# A minibinder along the strands of a DUF4279 protein

The starting design was an 82-residue minibinder that lay against two strands of its target, a DUF4279 domain-containing protein from Paenibacillus oralis. Every structure and every change in binding described here came from computation, and none was measured.

Target sequence: MRCNVEETSIMVAFSVMGLFNPNELTKSLLVTPTGYFRKGEKLNGTHFRKEDGWFLRTKLTASLDINNQLSELLSVLKSKKSELCKFKENNDVSYQFNTAIYIEQKQTPAIYLEADIINFANTIGAEFDFDLYVN

Starting binder: RPFVLLEEGDDWIRFAIDSPEDLDELDFTPSDNGSDSDDEEEYYIESFFIINAAGILFEVPIRIRRRKDGSLRIKIIIRVIN

The predicted pose of the binder on its target:
């Protein structure tokens, strides 16, 4: 959800998408997600979820530096590496770190991915997805 | 010249948008994306990079979409190749 923000703001998430039971993932990780959904749930109007989903999401925050929010997620997830790898071996899922950036006042961030998150993402087979909205 | 600046080092990846004022200089090709929502989007520019960071090879597809109000939506994916 986007609101009227006068300054550039950032939201970061870790997402699991695919054909799986989100409650099983919660149990395997012992991590309560921000939310989850099931394939077939109504998204809006005529759009329906094409996959099951599970996500951990930061609050939308005025910032030009994604790493505070990425570090917040990594602090939760770094001890769950084995569980995430095993879950992906046994389920048809993909992992993503999602960053949404709402650029305001032409304040364009410089976006860094550092060794910790790069290596963690590679280990669990996660992609990075950046979604920038420039007004 | 590239609108999204992408750089990599031994243990980091960095990118930035070059300048919001330069958005009007981009050569947008209209797409036939129809009328699938109230969020009216008309785009595109697509780019693709291969980078090496932290000993890992990545592909980086980039898509720039132009909305009808003149704003842009930029999607960047960083994906391990092997």
């Amino acid at each position: 959800m986007r609101c009227n923000v006068e300054e550039t703001s950032i939201m970061v998430a870790f997402s699991v998408m695919g054909l799986f039971n989100p409650n099983e993932l919660t149990k395997s990780l012992l991590v309560t997600p921000t939310g989850y959904f099931r394939k077939g749930e109504k998204l809006n109007g005529t759009h329906f979820r094409k996959e099951d989903g599970w996500f951990l999401r930061t609050k939308l925050t005025a910032s030009l530096d994604i790493n505070n929010q990425l570090s917040e997620l990594l602090s939760v997830l770094k001890s769950k590496k084995s569980e995430l790898c095993k879950f992906k071996e046994n389920n048809d899922v993909s992992y993503q770190f999602n960053t949404a950036i709402y650029i305001e006042q032409k304040q364009t961030p410089a976006i860094y991915l550092e060794a910790d998150i790069i290596n963690f993402a590679n280990t669990i087979g996660a992609e990075f997805d950046f979604d920038l909205y420039v007004n | 010249r590239p609108f999204v600046l992408l750089e990599e080092g031994d243990d980091w990846i960095r990118f930035a948008i070059d300048s919001p004022e330069d958005l009007d200089e981009l050569d947008f090709t209209p797409s036939d994306n129809g009328s699938d929502s109230d969020d009216e989007e008309e785009y595109y520019i697509e780019s693709f990079f291969i980078i090496n960071a932290a000993g890992i090879l990545f592909e980086v597809p980039i898509r720039i979409r132009r909305r009808k109000d003149g704003s842009l939506r930029i999607k960047i994916i960083i994906r391990v190749i092997n």

Residues numbered above 100 belong to the target, and the rest to the binder. The binder's strand 1 formed backbone hydrogen bonds from I13 and F15 to the target's L113 and I111. Strand 4 did the same from L72, I74, I76 and I78 to V134, L132, F130 and F128, while the intervening R73, K75 and R79 paired with target acids. Helix 1 met K106, and strand 3 leaned against the target's I118 and N122.

Each design was made from the best one so far, called the parent, and compared with it.

## The paired strands and the loop at position 17

We began with R14Y+I17L. R14, on strand 1, rested against the target's Y112, and I17, in a loop, touched T108 and L132. The computed call was that binding went down. Y14 added a contact with A110, but L17 kept only T108. Losing L132 may have been the cost, though the edits were not tested separately.

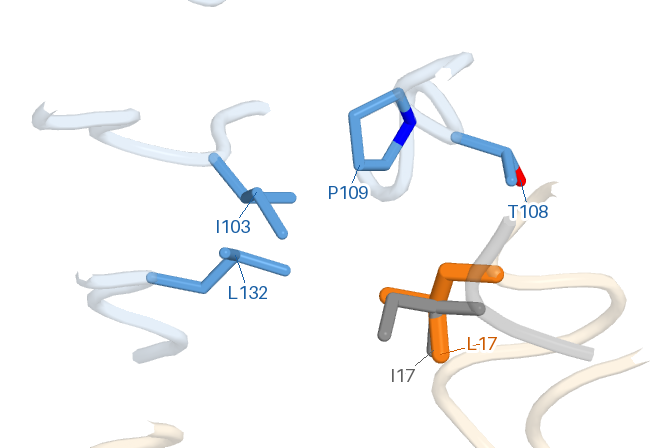
I17L near the target's I103, T108, P109 and L132, with the old side chain gray, the new one orange and target residues blue. The close-ups each come from a single predicted structure, whose polar contacts are dashed; the description keeps to bonds found in a majority of the models.

Next came R67H+I76T. R67, on strand 3, grazed Y133, while I76 met F130 through both backbone and side chain. This variant's predicted binding was weaker than the parent's, and the model could not place it reliably. Threonine puts a hydroxyl beside an aromatic ring where isoleucine offered only hydrocarbon, which makes I76T the likelier cause.

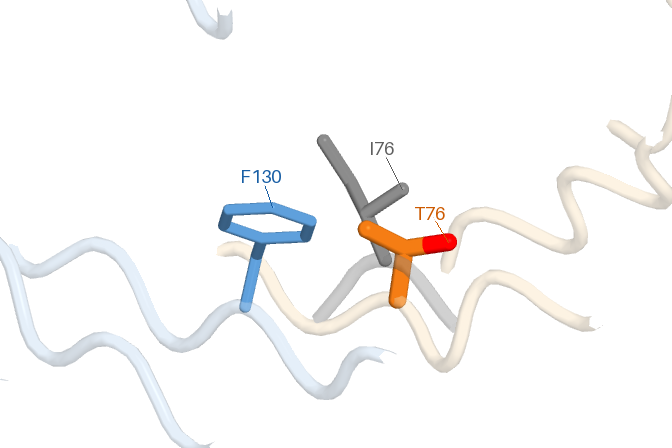
I76T beside the target's F130.

I17F+V80I enlarged two nonpolar residues, the one touching T108 and L132 and the one at the end of strand 4 touching N122. Predicted binding moved upward. F17 kept both neighbors, I80 reached A121 as well as N122, and the binder's A16 gained a contact with A110. Either larger side chain may have filled spare room. Both edits were carried forward in the new parent.

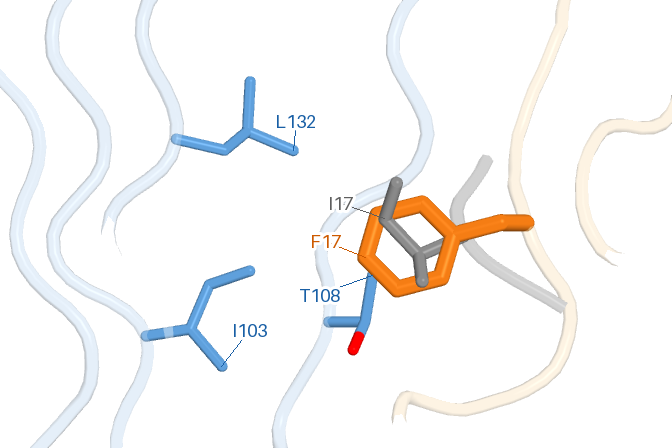
I17F among the target's I103, T108 and L132.

L72A+I78L changed two paired residues of strand 4. L72 lay against V134, and I78 against F128 and F130. The variant was predicted to be a far weaker binder than the parent, with no dependable pose. Alanine removes most of a nonpolar side chain, and leucine lacks the beta branching that favors strands, so either could have loosened the pairing.

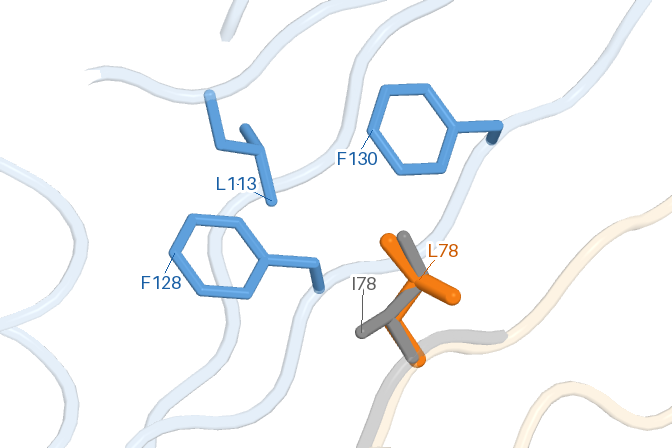
I78L with the target's L113, F128 and F130.

## Helix 1 and the charged face of strand 4

In P20L+I77R, the helix 1 proline had touched K106 and V134, and I77 had only skimmed E127, F128 and D129. The predicted change in binding was a decrease. R77 formed salt bridges with E127 and D129, but L20 lost V134 and I13 lost I118. Exposed salt bridges compete with water, and these perhaps could not repay the lost packing.

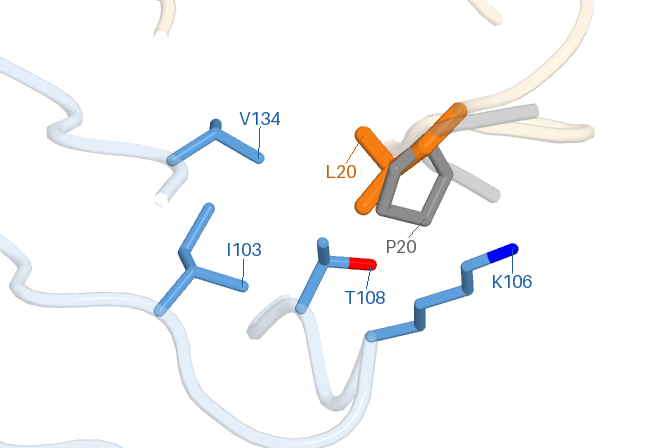
P20L near the target's I103, K106, T108 and V134.

R14Q+K75H replaced two positive residues, one lying against Y112 and the other bridging D129 and D131. Relative to the parent, the modelled interaction was about the same, and the parent was kept. Q14 touched A110 and Y112, while H75 traded the salt bridges for a hydrogen bond and side-chain contact with D129. Neither charge seemed essential when a polar residue stood in, although opposing effects could have cancelled.

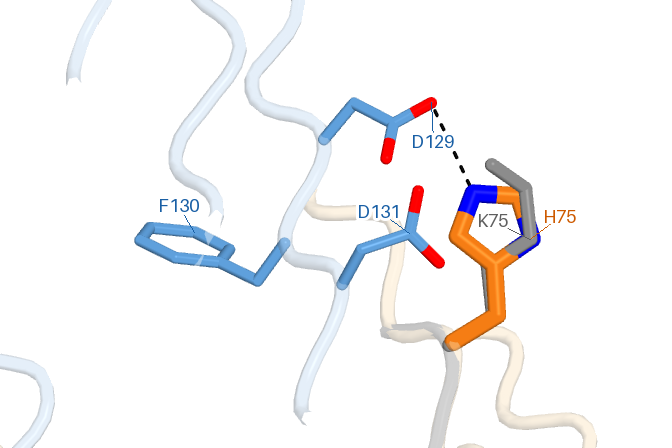
K75H beside the target's D129, F130 and D131.

E21W+S71L brought nonpolar side chains to two sites. E21 had a salt bridge with K106, and S71 brushed V134 and N135. Here the prediction was that binding fell sharply. W21 left K106 for I103 and V134, and L71 only grazed V134. I80 gained I118, but I13 lost it, A16 lost A110 and I74 lost its side-chain contact with L132. The added bulk may have shifted the interface, besides costing a salt bridge.

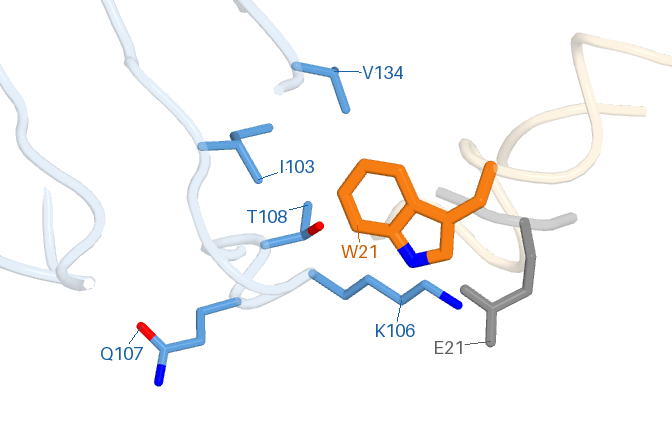
E21W with the target's I103, K106, Q107, T108 and V134.

I13R+I76H went to both paired strands, where I13 touched L113 and I118, and I76 touched F130. For this design, computed binding was far weaker than the parent's, and no trustworthy pose emerged. Both edits put polar groups against nonpolar surface. As with threonine at 76, the likely trouble was burying a group that prefers water.

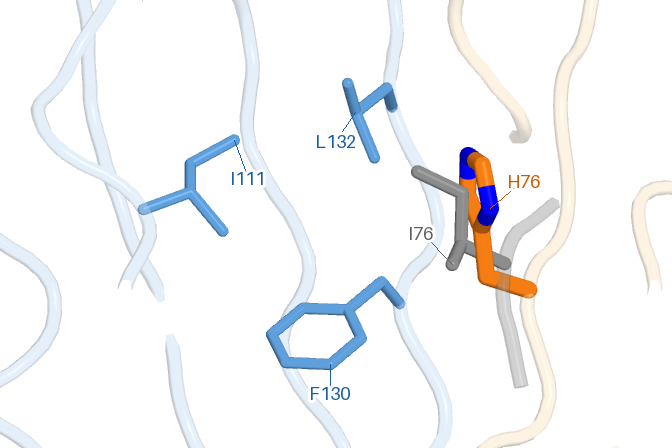
I76H among the target's I111, F130 and L132.

Then came R73E+I77M. R73 formed a salt bridge with D131 and lay against Y133, also hydrogen bonding to it, whereas I77 made only glancing contacts. The predicted direction was steeply downward, and the binder's placement became uncertain. Glutamate would face D131 with a like charge, a plausible cause, though the methionine may have contributed.

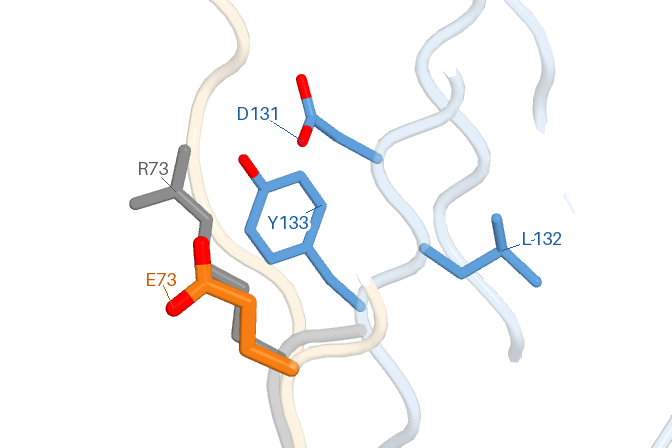
R73E beside the target's D131, L132 and Y133.

## Side-chain shape along the strands

I13L+P20L altered the residue touching L113 and I118 and the proline touching K106 and V134. This variant was expected to bind far more weakly than its parent. L20 kept both neighbors this time. L13 held its backbone bond to L113 but lost both side-chain contacts, and A16 lost A110. That suggested shape mattered at 13, although leucine at 20 could also have disturbed the start of the helix.

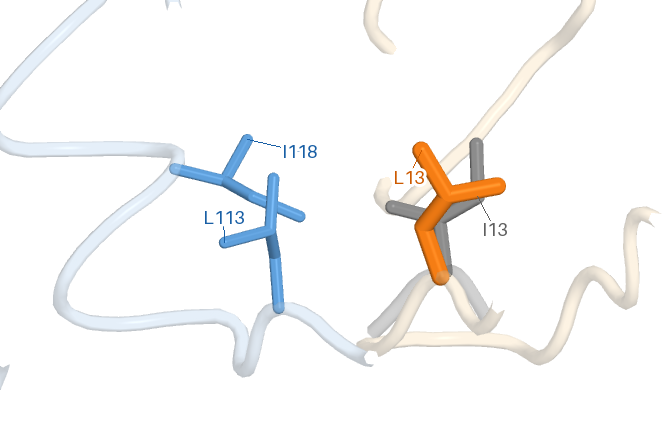
I13L near the target's L113 and I118.

I74V+K75E changed neighbors on strand 4. I74 met L132 through backbone and side chain, and K75 bridged D129 and D131. The computed change in binding was a large decrease, with no reliable pose. Histidine had been tolerated at 75, but glutamate would sit between two acids and probably be repelled. The shorter valine may also have left a gap.

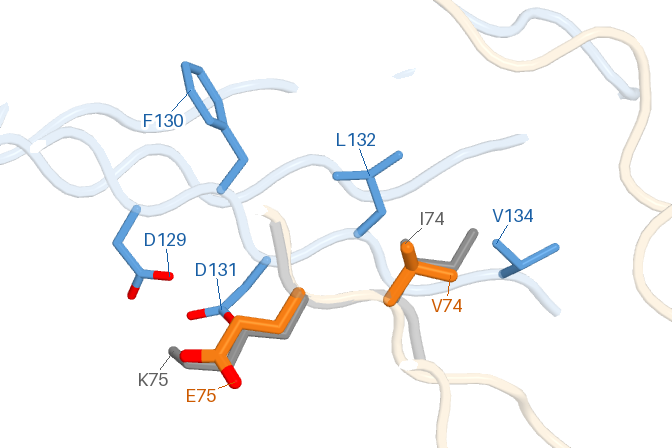
I74V+K75E along the target's D129, F130, D131, L132 and V134.

P20Y+I74F placed aromatic rings where P20 had touched K106 and V134 and I74 had touched L132. Against the parent, the predicted interaction became far weaker. Yet Y20 added I103 and a hydrogen bond to T108, and F74 added V134, while I13 lost I118. The contacts did not readily explain so large a drop; crowding by the rings was one possibility.

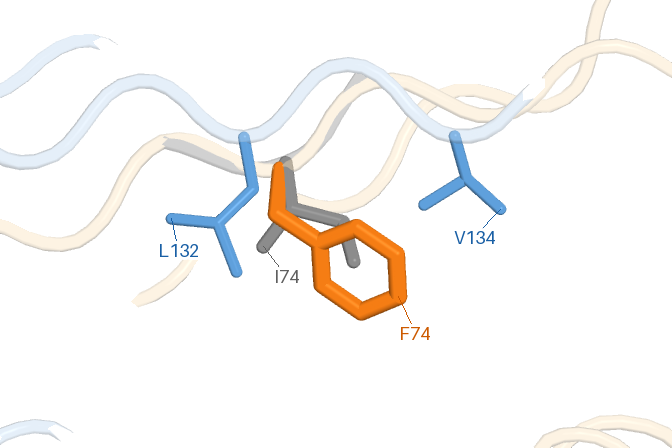
I74F beside the target's L132 and V134.

P20L+R73P removed the proline next to K106 and V134 and put one in place of the arginine that held D131 and Y133. The model's call was that binding went far down, and it found no convincing arrangement. Proline lacks a backbone NH and distorts strands, so it probably upset the pairing as well as removing the arginine's contacts.

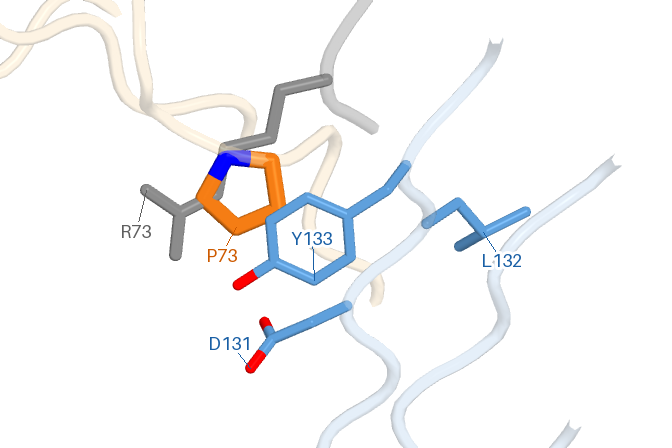
R73P with the target's D131, L132 and Y133.

In R14H+F58L, the old residues had rested against Y112 and, from strand 3, against I118. This design's predicted binding was much weaker than the parent's. H14 touched A110 and Y112, just as the tolerated glutamine had, while L58 scarcely reached I118. Suspicion therefore fell on the loss of the phenylalanine ring.

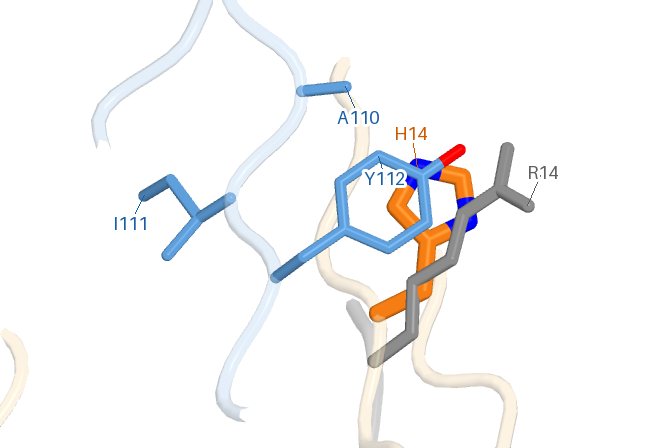
R14H near the target's A110, I111 and Y112.

F15M+F17S replaced two rings, one paired with and lying against I111, the other touching T108 and L132. Computed binding headed downward. The binder adopted a different pose, in which neither new residue kept a lasting contact with the target. The rings had probably helped to fix the original placement.

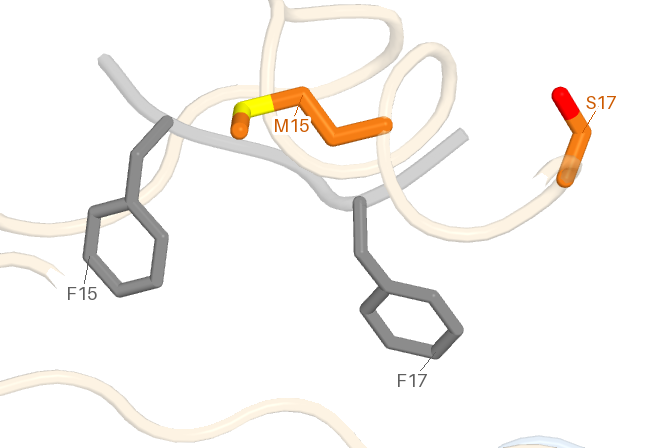
F15M+F17S, with the old binder overlaid on the new pose and no target residue near enough to draw.

## The edges of the interface

E21D+R67F shortened the acid paired with K106 and changed a strand 3 residue that had no persistent target contact in the parent. The variant was predicted to be a stronger binder. D21 kept the salt bridge, and F67 made no stable contact either, so the contacts did not account for the gain. Both edits were carried forward.

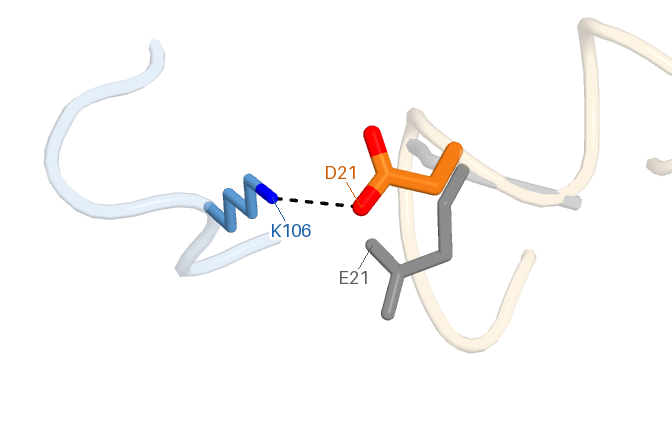
E21D beside the target's K106.

D11K+W12G changed the loop before strand 1. D11 touched A115 and had a backbone hydrogen bond to it, and W12 lay against Y112. The predicted change in binding was a large increase. K11 only brushed A115 and I118, and G12 only L113 and I118. Farther along, however, F17 gained a backbone hydrogen bond to T108, and P20 came to touch T108 too. A more flexible loop may have let the binder settle differently, though the charge reversal could also have mattered. This design became the parent.

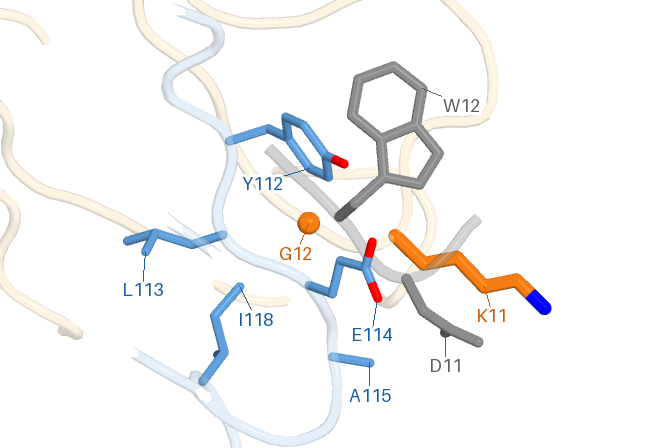
D11K+W12G near the target's Y112, L113, E114, A115 and I118.

I13V+I78M edited the isoleucines that lay against L113 and against F128 and F130. Relative to the parent, the modelled interaction was far weaker. Both backbone pairings survived. V13 touched I118 instead of the L113 side chain, M78 added L113, and the binder's D10 hydrogen bonded to Y112. But the new T108 contacts of F17 and P20 vanished, and I80 lost I118. Repacking around L113 may have undone the fit elsewhere.

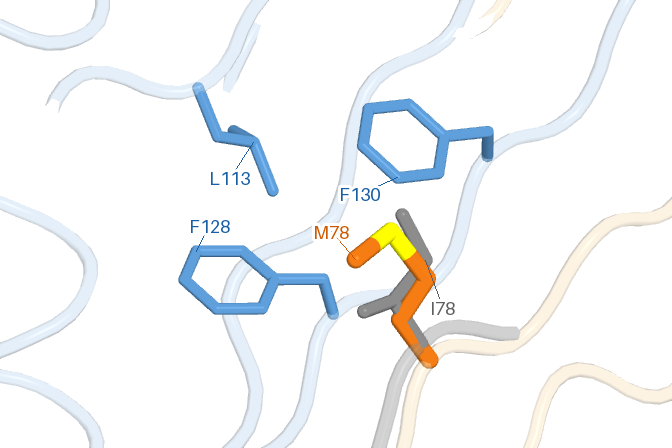
I78M among the target's L113, F128 and F130.

## The interface as a whole

The best design carried D11K+W12G+I17F+E21D+R67F+V80I. It was predicted to bind far better than the start, with a confidently modelled interface.

Final binder: RPFVLLEEGDKGIRFAFDSPDDLDELDFTPSDNGSDSDDEEEYYIESFFIINAAGILFEVPIRIRRFKDGSLRIKIIIRIIN

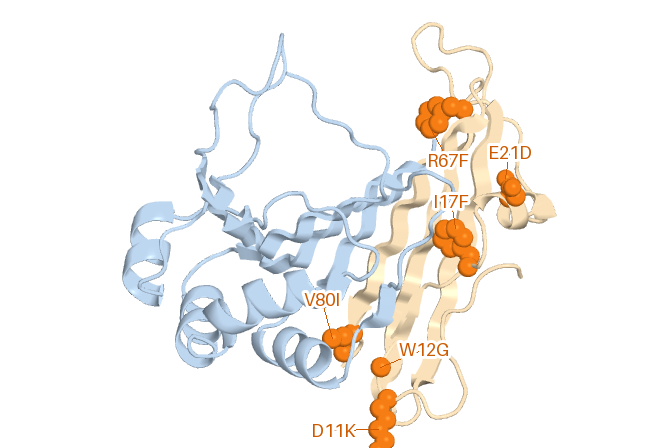
The final complex, with the target pale blue, the binder pale orange and the side chains that differ from the start as orange spheres.

Because the edits came in pairs, the lessons for single positions remained inferences. Above all, the predictions favored backbone pairing with both target strands, supported by closely fitted nonpolar side chains: isoleucine at binder positions 13, 74, 76 and 78, leucine at 72, and phenylalanine at 15 and, facing I118, at 58. The preferred designs also had phenylalanine at 17 by T108 and L132, proline at 20, and isoleucine at 80 against the target's helix.

Around that core, the predictions favored arginine at 73 facing D131 and Y133, lysine or histidine at 75 by D129, and an acid at 21 facing K106. Position 14 accepted glutamine, and the loop at 11 and 12 did best with lysine and glycine despite making little contact.

They disfavored polar groups in the nonpolar core, acids opposite D129 and D131, proline within strand 4, and bulky residues at 20 and 21. Even conservative swaps of the core isoleucines accompanied large predicted losses, and extra contacts alone were a poor guide to predicted binding.